Interviewer: The target is a DUF1127 domain-containing protein from Deinococcus: MTSRTRTDRLRLRNALWQQLRTTEPGAAGFEQTLARLADLTGWDRARILAGLGLTEPDLTTRSLPARRGG

The starting binder is a nanobody, numbered sequentially along its chain: EVQLLESGGGEVQPGGSLRLSCAASGFTIGDYDMSWYRQAPGKQREWVSIIMFLGLTYYAESVKGRFTISRDNAKNTLYLQMSSLRAEDTAVYYCARGKDEGFPPFDDGADYWGQGTLVTVKP

Backbone model:
């Protein structure tokens, strides 16, 4: 039996994931959304970035590539 | 008892199409993330596609634009429509139910798996 708490958590997870996918990696709010998603799910940062087609160097340097094929 | 049963595999020519089905029992598929995975001979199993709780879909880059995941909640069945098939798509395809804490693009987030259905794309 699915509880309302489970349903609410899955809805928030989906919303954060979709928000993260539509936010440019260097834009305001990207890191906050990533952190919220990680905290909610227990997914580590490296896995979330890999799921977006990104790596830590893509975010920690000023040379941010245009997103392609991601 | 949770069960997942894949069907629809077979031989197909390059450029061809197949639709895979996964009949689920013991749970309601609309309440879970549901995924397809595949394993080619001698390779590790890889994630192919997911339909998440409430219907968001994502695909591995290698199949994006060619495969479509869907489900029919009334029949409790998951589908994978495959088009523009290539030799590298040859694999056993598995239906999987996601754990709530699983990560959609990567796979150790599934708790139940089907037995698989073989897709062979002829060279």
């Amino acid at each position: 039996m699915t509880s309302r708490t489970r349903t609410d958590r899955l809805r928030l997870r989906n919303a954060l994931w979709q928000q993260l996918r539509t936010t440019e990696p260097g834009a305001a709010g990207f890191e906050q959304t990533l952190a919220r998603l990680a905290d909610l799910t227990g997914w580590d940062r490296a896995r979330i970035l890999a799921g977006l087609g990104l790596t830590e160097p893509d975010l920690t340097t000023r040379s941010l590539p245009a997103r392609r094929g991601g | 008892e949770v069960q997942l049963l894949e069907s629809g595999g077979g031989e197909v020519q390059p450029g061809g199409s197949l639709r895979l089905s996964c009949a689920a029992s013991g749970f309601t598929i609309g309440d879970y993330d549901m995924s397809w995975y595949r394993q080619a001979p001698g390779k590790q199993r890889e994630w192919v596609s997911i339909i998440m709780f409430l219907g968001l879909t994502y695909y591995a880059e290698s199949v994006k634009g060619r495969f479509t995941i869907s489900r029919d909640n009334a029949k409790n069945t998951l589908y994978l429509q495959m088009s523009s098939l290539r030799a590298e798509d040859t694999a056993v395809y598995y239906c999987a139910r996601g754990k709530d804490e699983g990560f959609p693009p990567f796979d150790d987030g599934a708790d139940y798996w089907g037995q698989g259905t073989l897709v062979t794309v002829k060279p």

Designer: All structures and binding changes here are computed predictions, not measurements.

Interviewer: Is binding to the target diminished in the E101D variant?

Designer: No, predicted binding is undiminished. In the binder's CDR3 loop, Glu101 forms a salt bridge with target Arg9 and a backbone hydrogen bond to target Trp43. The shorter aspartate keeps only the hydrogen bond, suggesting that the bridge adds little. The starting design remains the template, the best so far.

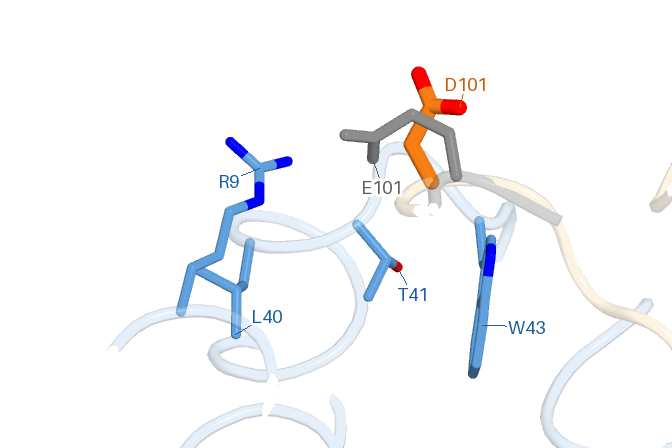
E101D beside target Arg9 and Trp43, with the old side chain gray, the new one orange and target residues blue. Each close-up shows one of several predicted models, with close polar atoms joined by dashes; a bond that most other predictions lack is treated as absent in the text.

Interviewer: What does M52G do to affinity for the target?

Designer: It reduces predicted affinity. Met52 in CDR2 rests against target Trp17, a contact glycine has no side chain to make. The variant cannot be placed reliably on the target, so that explanation is tentative. Methionine stays.

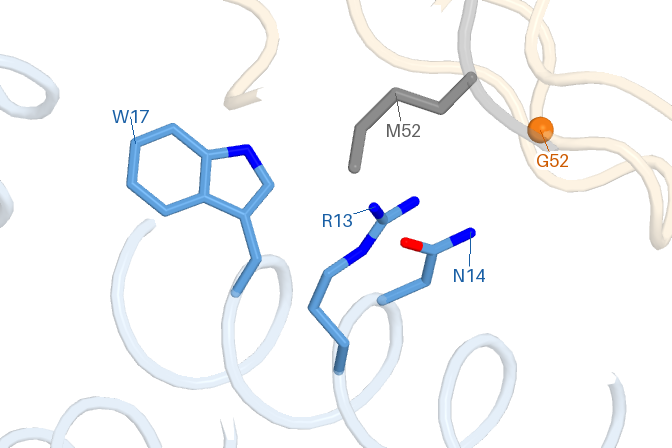
M52G with target Arg13, Asn14 and Trp17.

Interviewer: Does G102V weaken the interaction between binder and target?

Designer: No, the modelled interaction is essentially unaffected. Gly102 in CDR3 only grazes target Trp43, and valine does the same, so the template keeps glycine.

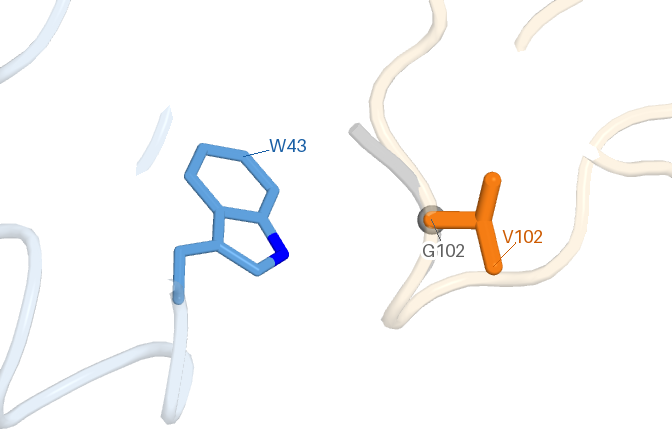
G102V beside target Trp43.

Interviewer: Is binding diminished with P105F?

Designer: No, it is predicted to be enhanced. Pro105 in CDR3 has no lasting contact, whereas phenylalanine reaches target Trp17, plausibly burying aromatic surface. Binder Leu56 also gains target Gln18, while binder Asp100 and Phe106 lose target Leu10 and Ala50, respectively. P105F enters the template.

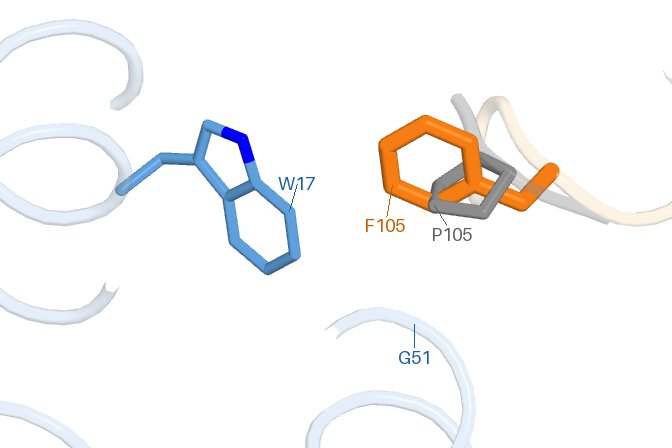
P105F with target Trp17 and Gly51.

Interviewer: What does L54G do to affinity?

Designer: It raises computed affinity. Leu54 in CDR2 lies against target Arg11, and glycine gives that up, so the benefit may be indirect. Binder Tyr58 gains a hydrogen bond to target Gln18, and binder Lys64 no longer sits near the like charge of target Arg21, though binder Phe103 loses target Gly51. L54G is carried forward.

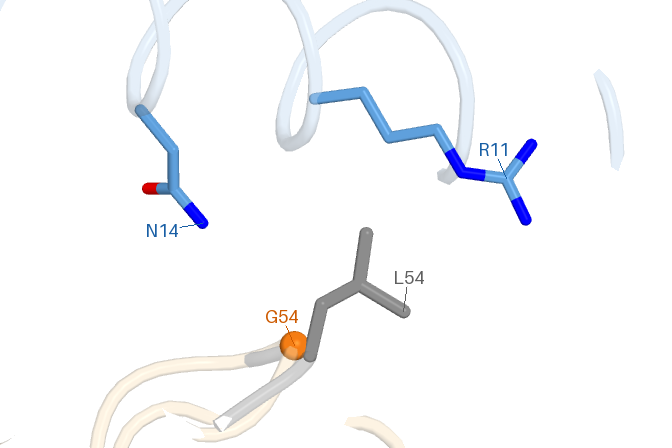
L54G with target Arg11 and Asn14.

Interviewer: Does F103I weaken the interaction?

Designer: No, it is predicted to be about the same. Phe103 in CDR3 nestles against target Trp43, Arg47 and Ile48, and isoleucine loses Ile48. Binder Leu56 also leaves target Gln18, but new contacts from binder Met52 to target Trp17 and binder Phe105 to target Gly51 may compensate. The template keeps Phe103.

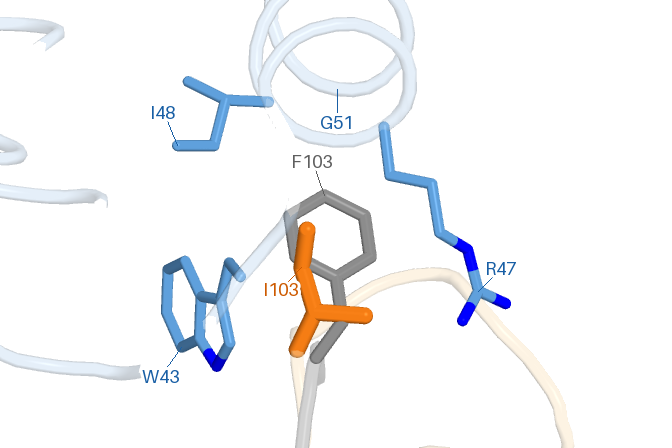
F103I among target Trp43, Arg47, Ile48 and Gly51.

Interviewer: Is binding diminished by the reversal F105P?

Designer: Yes, modelled binding is diminished. Proline meets target Gly51 in place of Trp17. Binder Phe103 picks up that tryptophan but lets go of target Arg47 and Ile48, and binder Pro104 loses target Trp43. Phe105 seems to help seat its neighbours, and it stays.

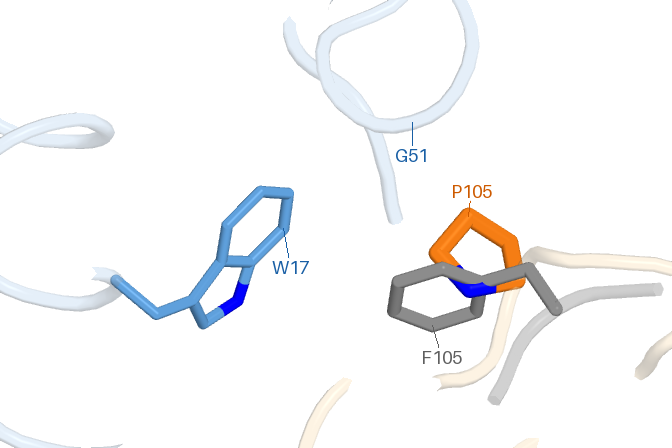
F105P with target Trp17 and Gly51.

Interviewer: What does P104Y do to affinity?

Designer: It raises predicted affinity greatly. Pro104 in CDR3 leans on target Trp43. Tyrosine instead lies against target Trp17 and hydrogen-bonds both to it and to the backbone of target Gly70, so a ring with a polar tip appears well suited here. Binder Asp100 gains contact with target Leu10 and a backbone hydrogen bond to target Arg13. Although binder Phe105 leaves target Trp17 and binder Lys64 again nears target Arg21, this step gives the new template.

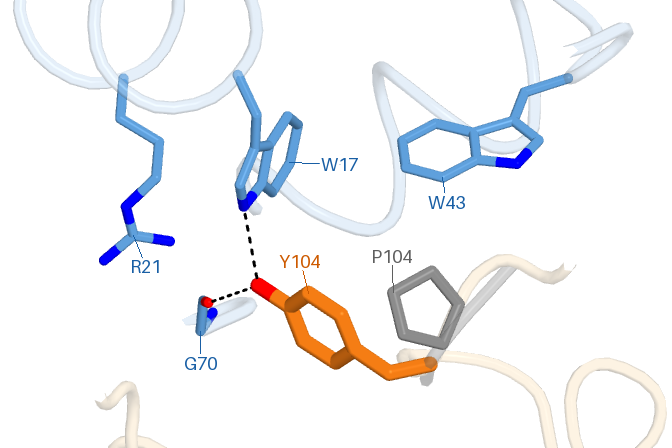
P104Y with target Trp17, Arg21, Trp43 and Gly70.

Interviewer: Does F103V weaken the interaction?

Designer: Yes, it weakens the computed interaction sharply. In this template Phe103 spans target Trp17, Trp43, Arg47 and Gly51. Valine reaches only Trp43 and Arg47, and binder Phe105 loses target Ala50. Valine is probably too small for the space. The tolerated isoleucine is larger, but it also sits in an earlier template, so size may not be the whole difference. Phe103 stays.

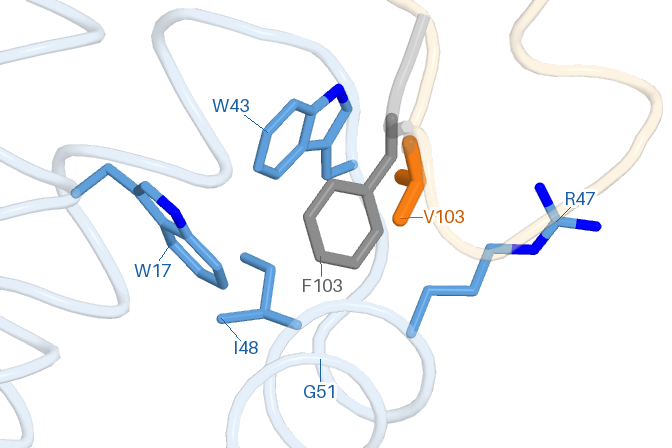
F103V among target Trp17, Trp43, Arg47 and Gly51.

Interviewer: Is binding diminished in the G102L variant?

Designer: Yes, it is expected to be diminished. Where glycine brushes target Trp43, leucine brushes both it and target Arg13, and the binder shifts. Some contacts form, but binder Asp100 loses target Leu10 and Arg13, and the binder's framework Trp47 loses target Gly70. The bulk may be hard to accommodate, and the edit is dropped.

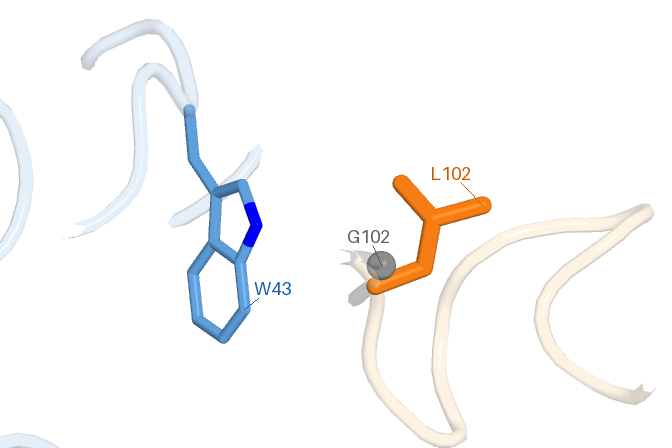
G102L beside target Trp43.

Interviewer: What does Y58R do to affinity?

Designer: It reduces modelled affinity. Tyr58 in CDR2 lies against target Trp17 and Arg21. Arginine hydrogen-bonds to target Gln18 and touches target Gly70, but abandons the tryptophan and puts a positive charge beside Arg21. Repulsion and lost aromatic packing probably outweigh the gains, and tyrosine stays.

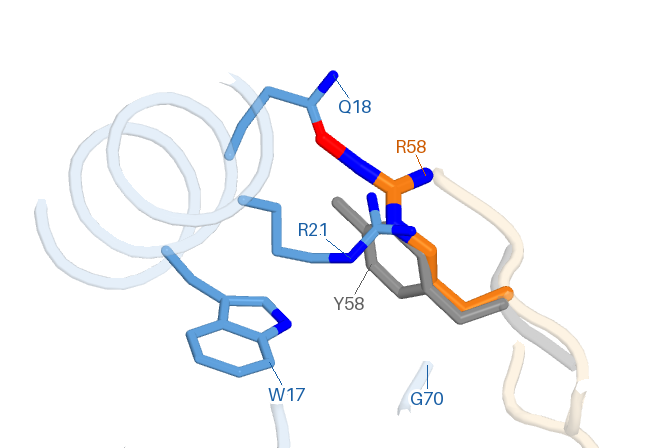
Y58R with target Trp17, Gln18, Arg21 and Gly70.

Interviewer: Does E101D weaken the interaction on the current template?

Designer: No, the predicted interaction is again essentially unaffected. Glu101 now makes only its backbone hydrogen bond to target Trp43, which aspartate preserves. The template is unchanged.

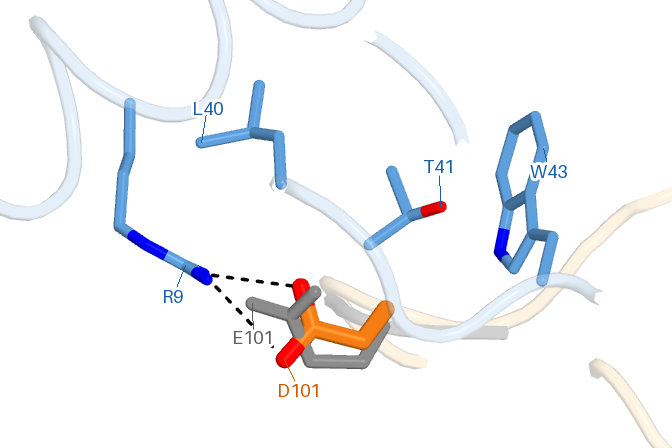
E101D with target Arg9, Leu40, Thr41 and Trp43.

Interviewer: Is binding diminished with D108G?

Designer: Yes, computed binding is diminished. Asp108 in CDR3 forms a salt bridge with target Arg47, while glycine makes no stable contact. With no other contacts changing, the lost charge pair is the likely cause. Asp108 is retained.

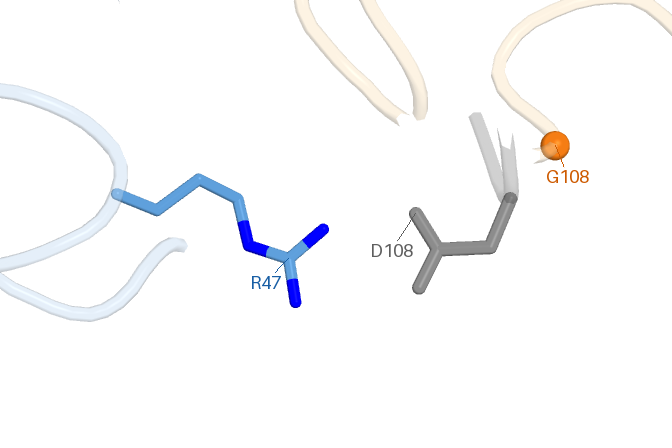
D108G beside target Arg47.

Interviewer: What does F106S do to affinity?

Designer: It reduces predicted affinity severely. Phe106 in CDR3 presses against target Arg47, whose long side chain and flat tip suit an aromatic partner. Serine hardly reaches it. Binder Trp47, Asp100 and Phe103 also lose their respective contacts with target Gly70, Arg13 and Trp17, suggesting that the ring braces the wider interface. Phe106 stays.

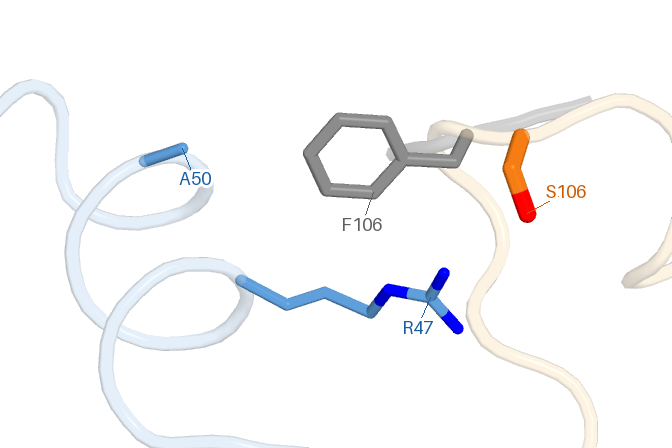
F106S with target Arg47 and Ala50.

Interviewer: Does G102D weaken the interaction?

Designer: Yes, it weakens the modelled interaction greatly. Aspartate, like glycine, only skims target Trp43, so its own contacts do not explain the drop. Binder Phe106 gains that tryptophan, but binder Phe103 loses target Arg47 and Gly51, and binder Asp100 loses target Leu10. A charge here may unsettle the loop. Glycine remains.

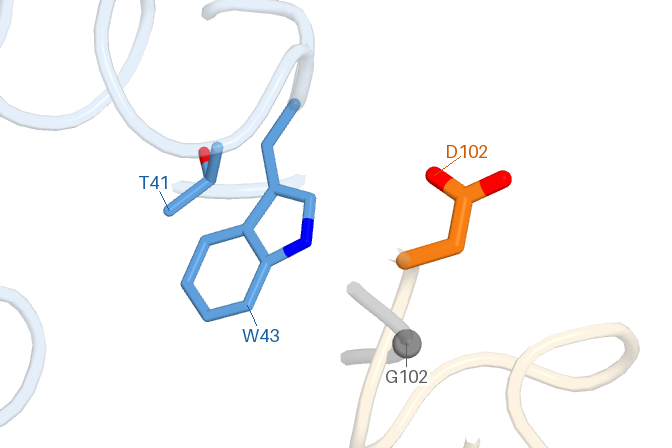
G102D with target Thr41 and Trp43.

Interviewer: Is binding diminished by F105P now that Tyr104 is its neighbour?

Designer: Yes, predicted binding is again diminished. Phe105 now covers target Ala50, Gly51 and Gly69, whereas proline just grazes Gly51. Binder Tyr104 and Trp47 both lose their hold on target Gly70. The ring seems useful even without its earlier tryptophan partner, and it stays.

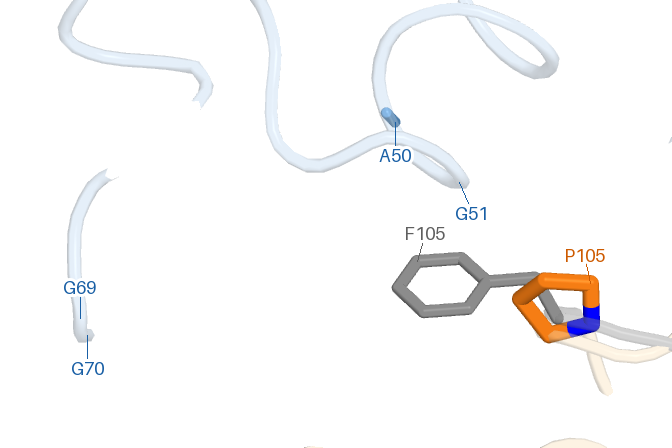
F105P with target Ala50, Gly51, Gly69 and Gly70.

Interviewer: What does L56F do to affinity?

Designer: It leaves computed affinity about where it is. Leu56 in CDR2 touches target Gln18, and phenylalanine touches target Asn14 instead, while binder Asp100 loses target Leu10 and Arg13. The exchange brings no evident gain, so leucine stays.

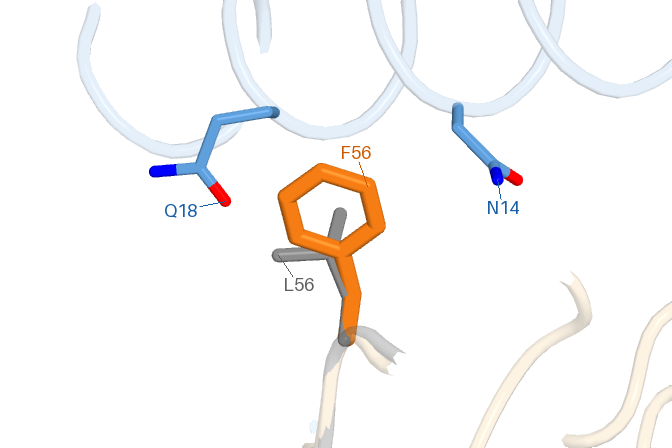
L56F with target Asn14 and Gln18.

Interviewer: Which design comes out best overall?

Designer: The one carrying L54G+P104Y+P105F, which has a confidently modelled interface and is predicted to bind far better than the start: EVQLLESGGGEVQPGGSLRLSCAASGFTIGDYDMSWYRQAPGKQREWVSIIMFGGLTYYAESVKGRFTISRDNAKNTLYLQMSSLRAEDTAVYYCARGKDEGFYFFDDGADYWGQGTLVTVKP

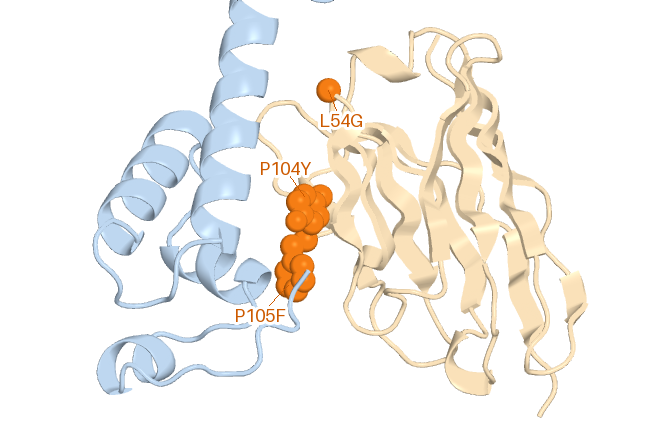
The whole final complex, with the target pale blue, the binder pale orange and the side chains changed by L54G+P104Y+P105F as orange spheres.

Interviewer: What does this target want from a binder?

Designer: The predictions favor a run of aromatic residues in CDR3. Binder Phe103 spans target Trp17, Trp43 and Arg47, and binder Tyr104 hydrogen-bonds to target Trp17 and Gly70. Binder Phe105 covers target Ala50, Gly51 and Gly69, and binder Phe106 lies against target Arg47. In CDR2, they favor keeping Met52 and Tyr58, with glycine over leucine at 54.

They also favor acidic partners for several target arginines. Binder Asp108 pairs with target Arg47, while binder Asp33 and Asp100 pair with target Arg13 and Arg6, though no step tests those last pairs. Binder position 101 accepts either acid, and 56 takes leucine or phenylalanine.

The changes to avoid in the binder are valine at 103, proline at 105, serine at 106, glycine at 52 or 108, and arginine at 58 beside target Arg21. At binder position 102, valine is tolerated in the starting design, but beside the full aromatic run the predictions favor glycine over leucine, and strongly over aspartate.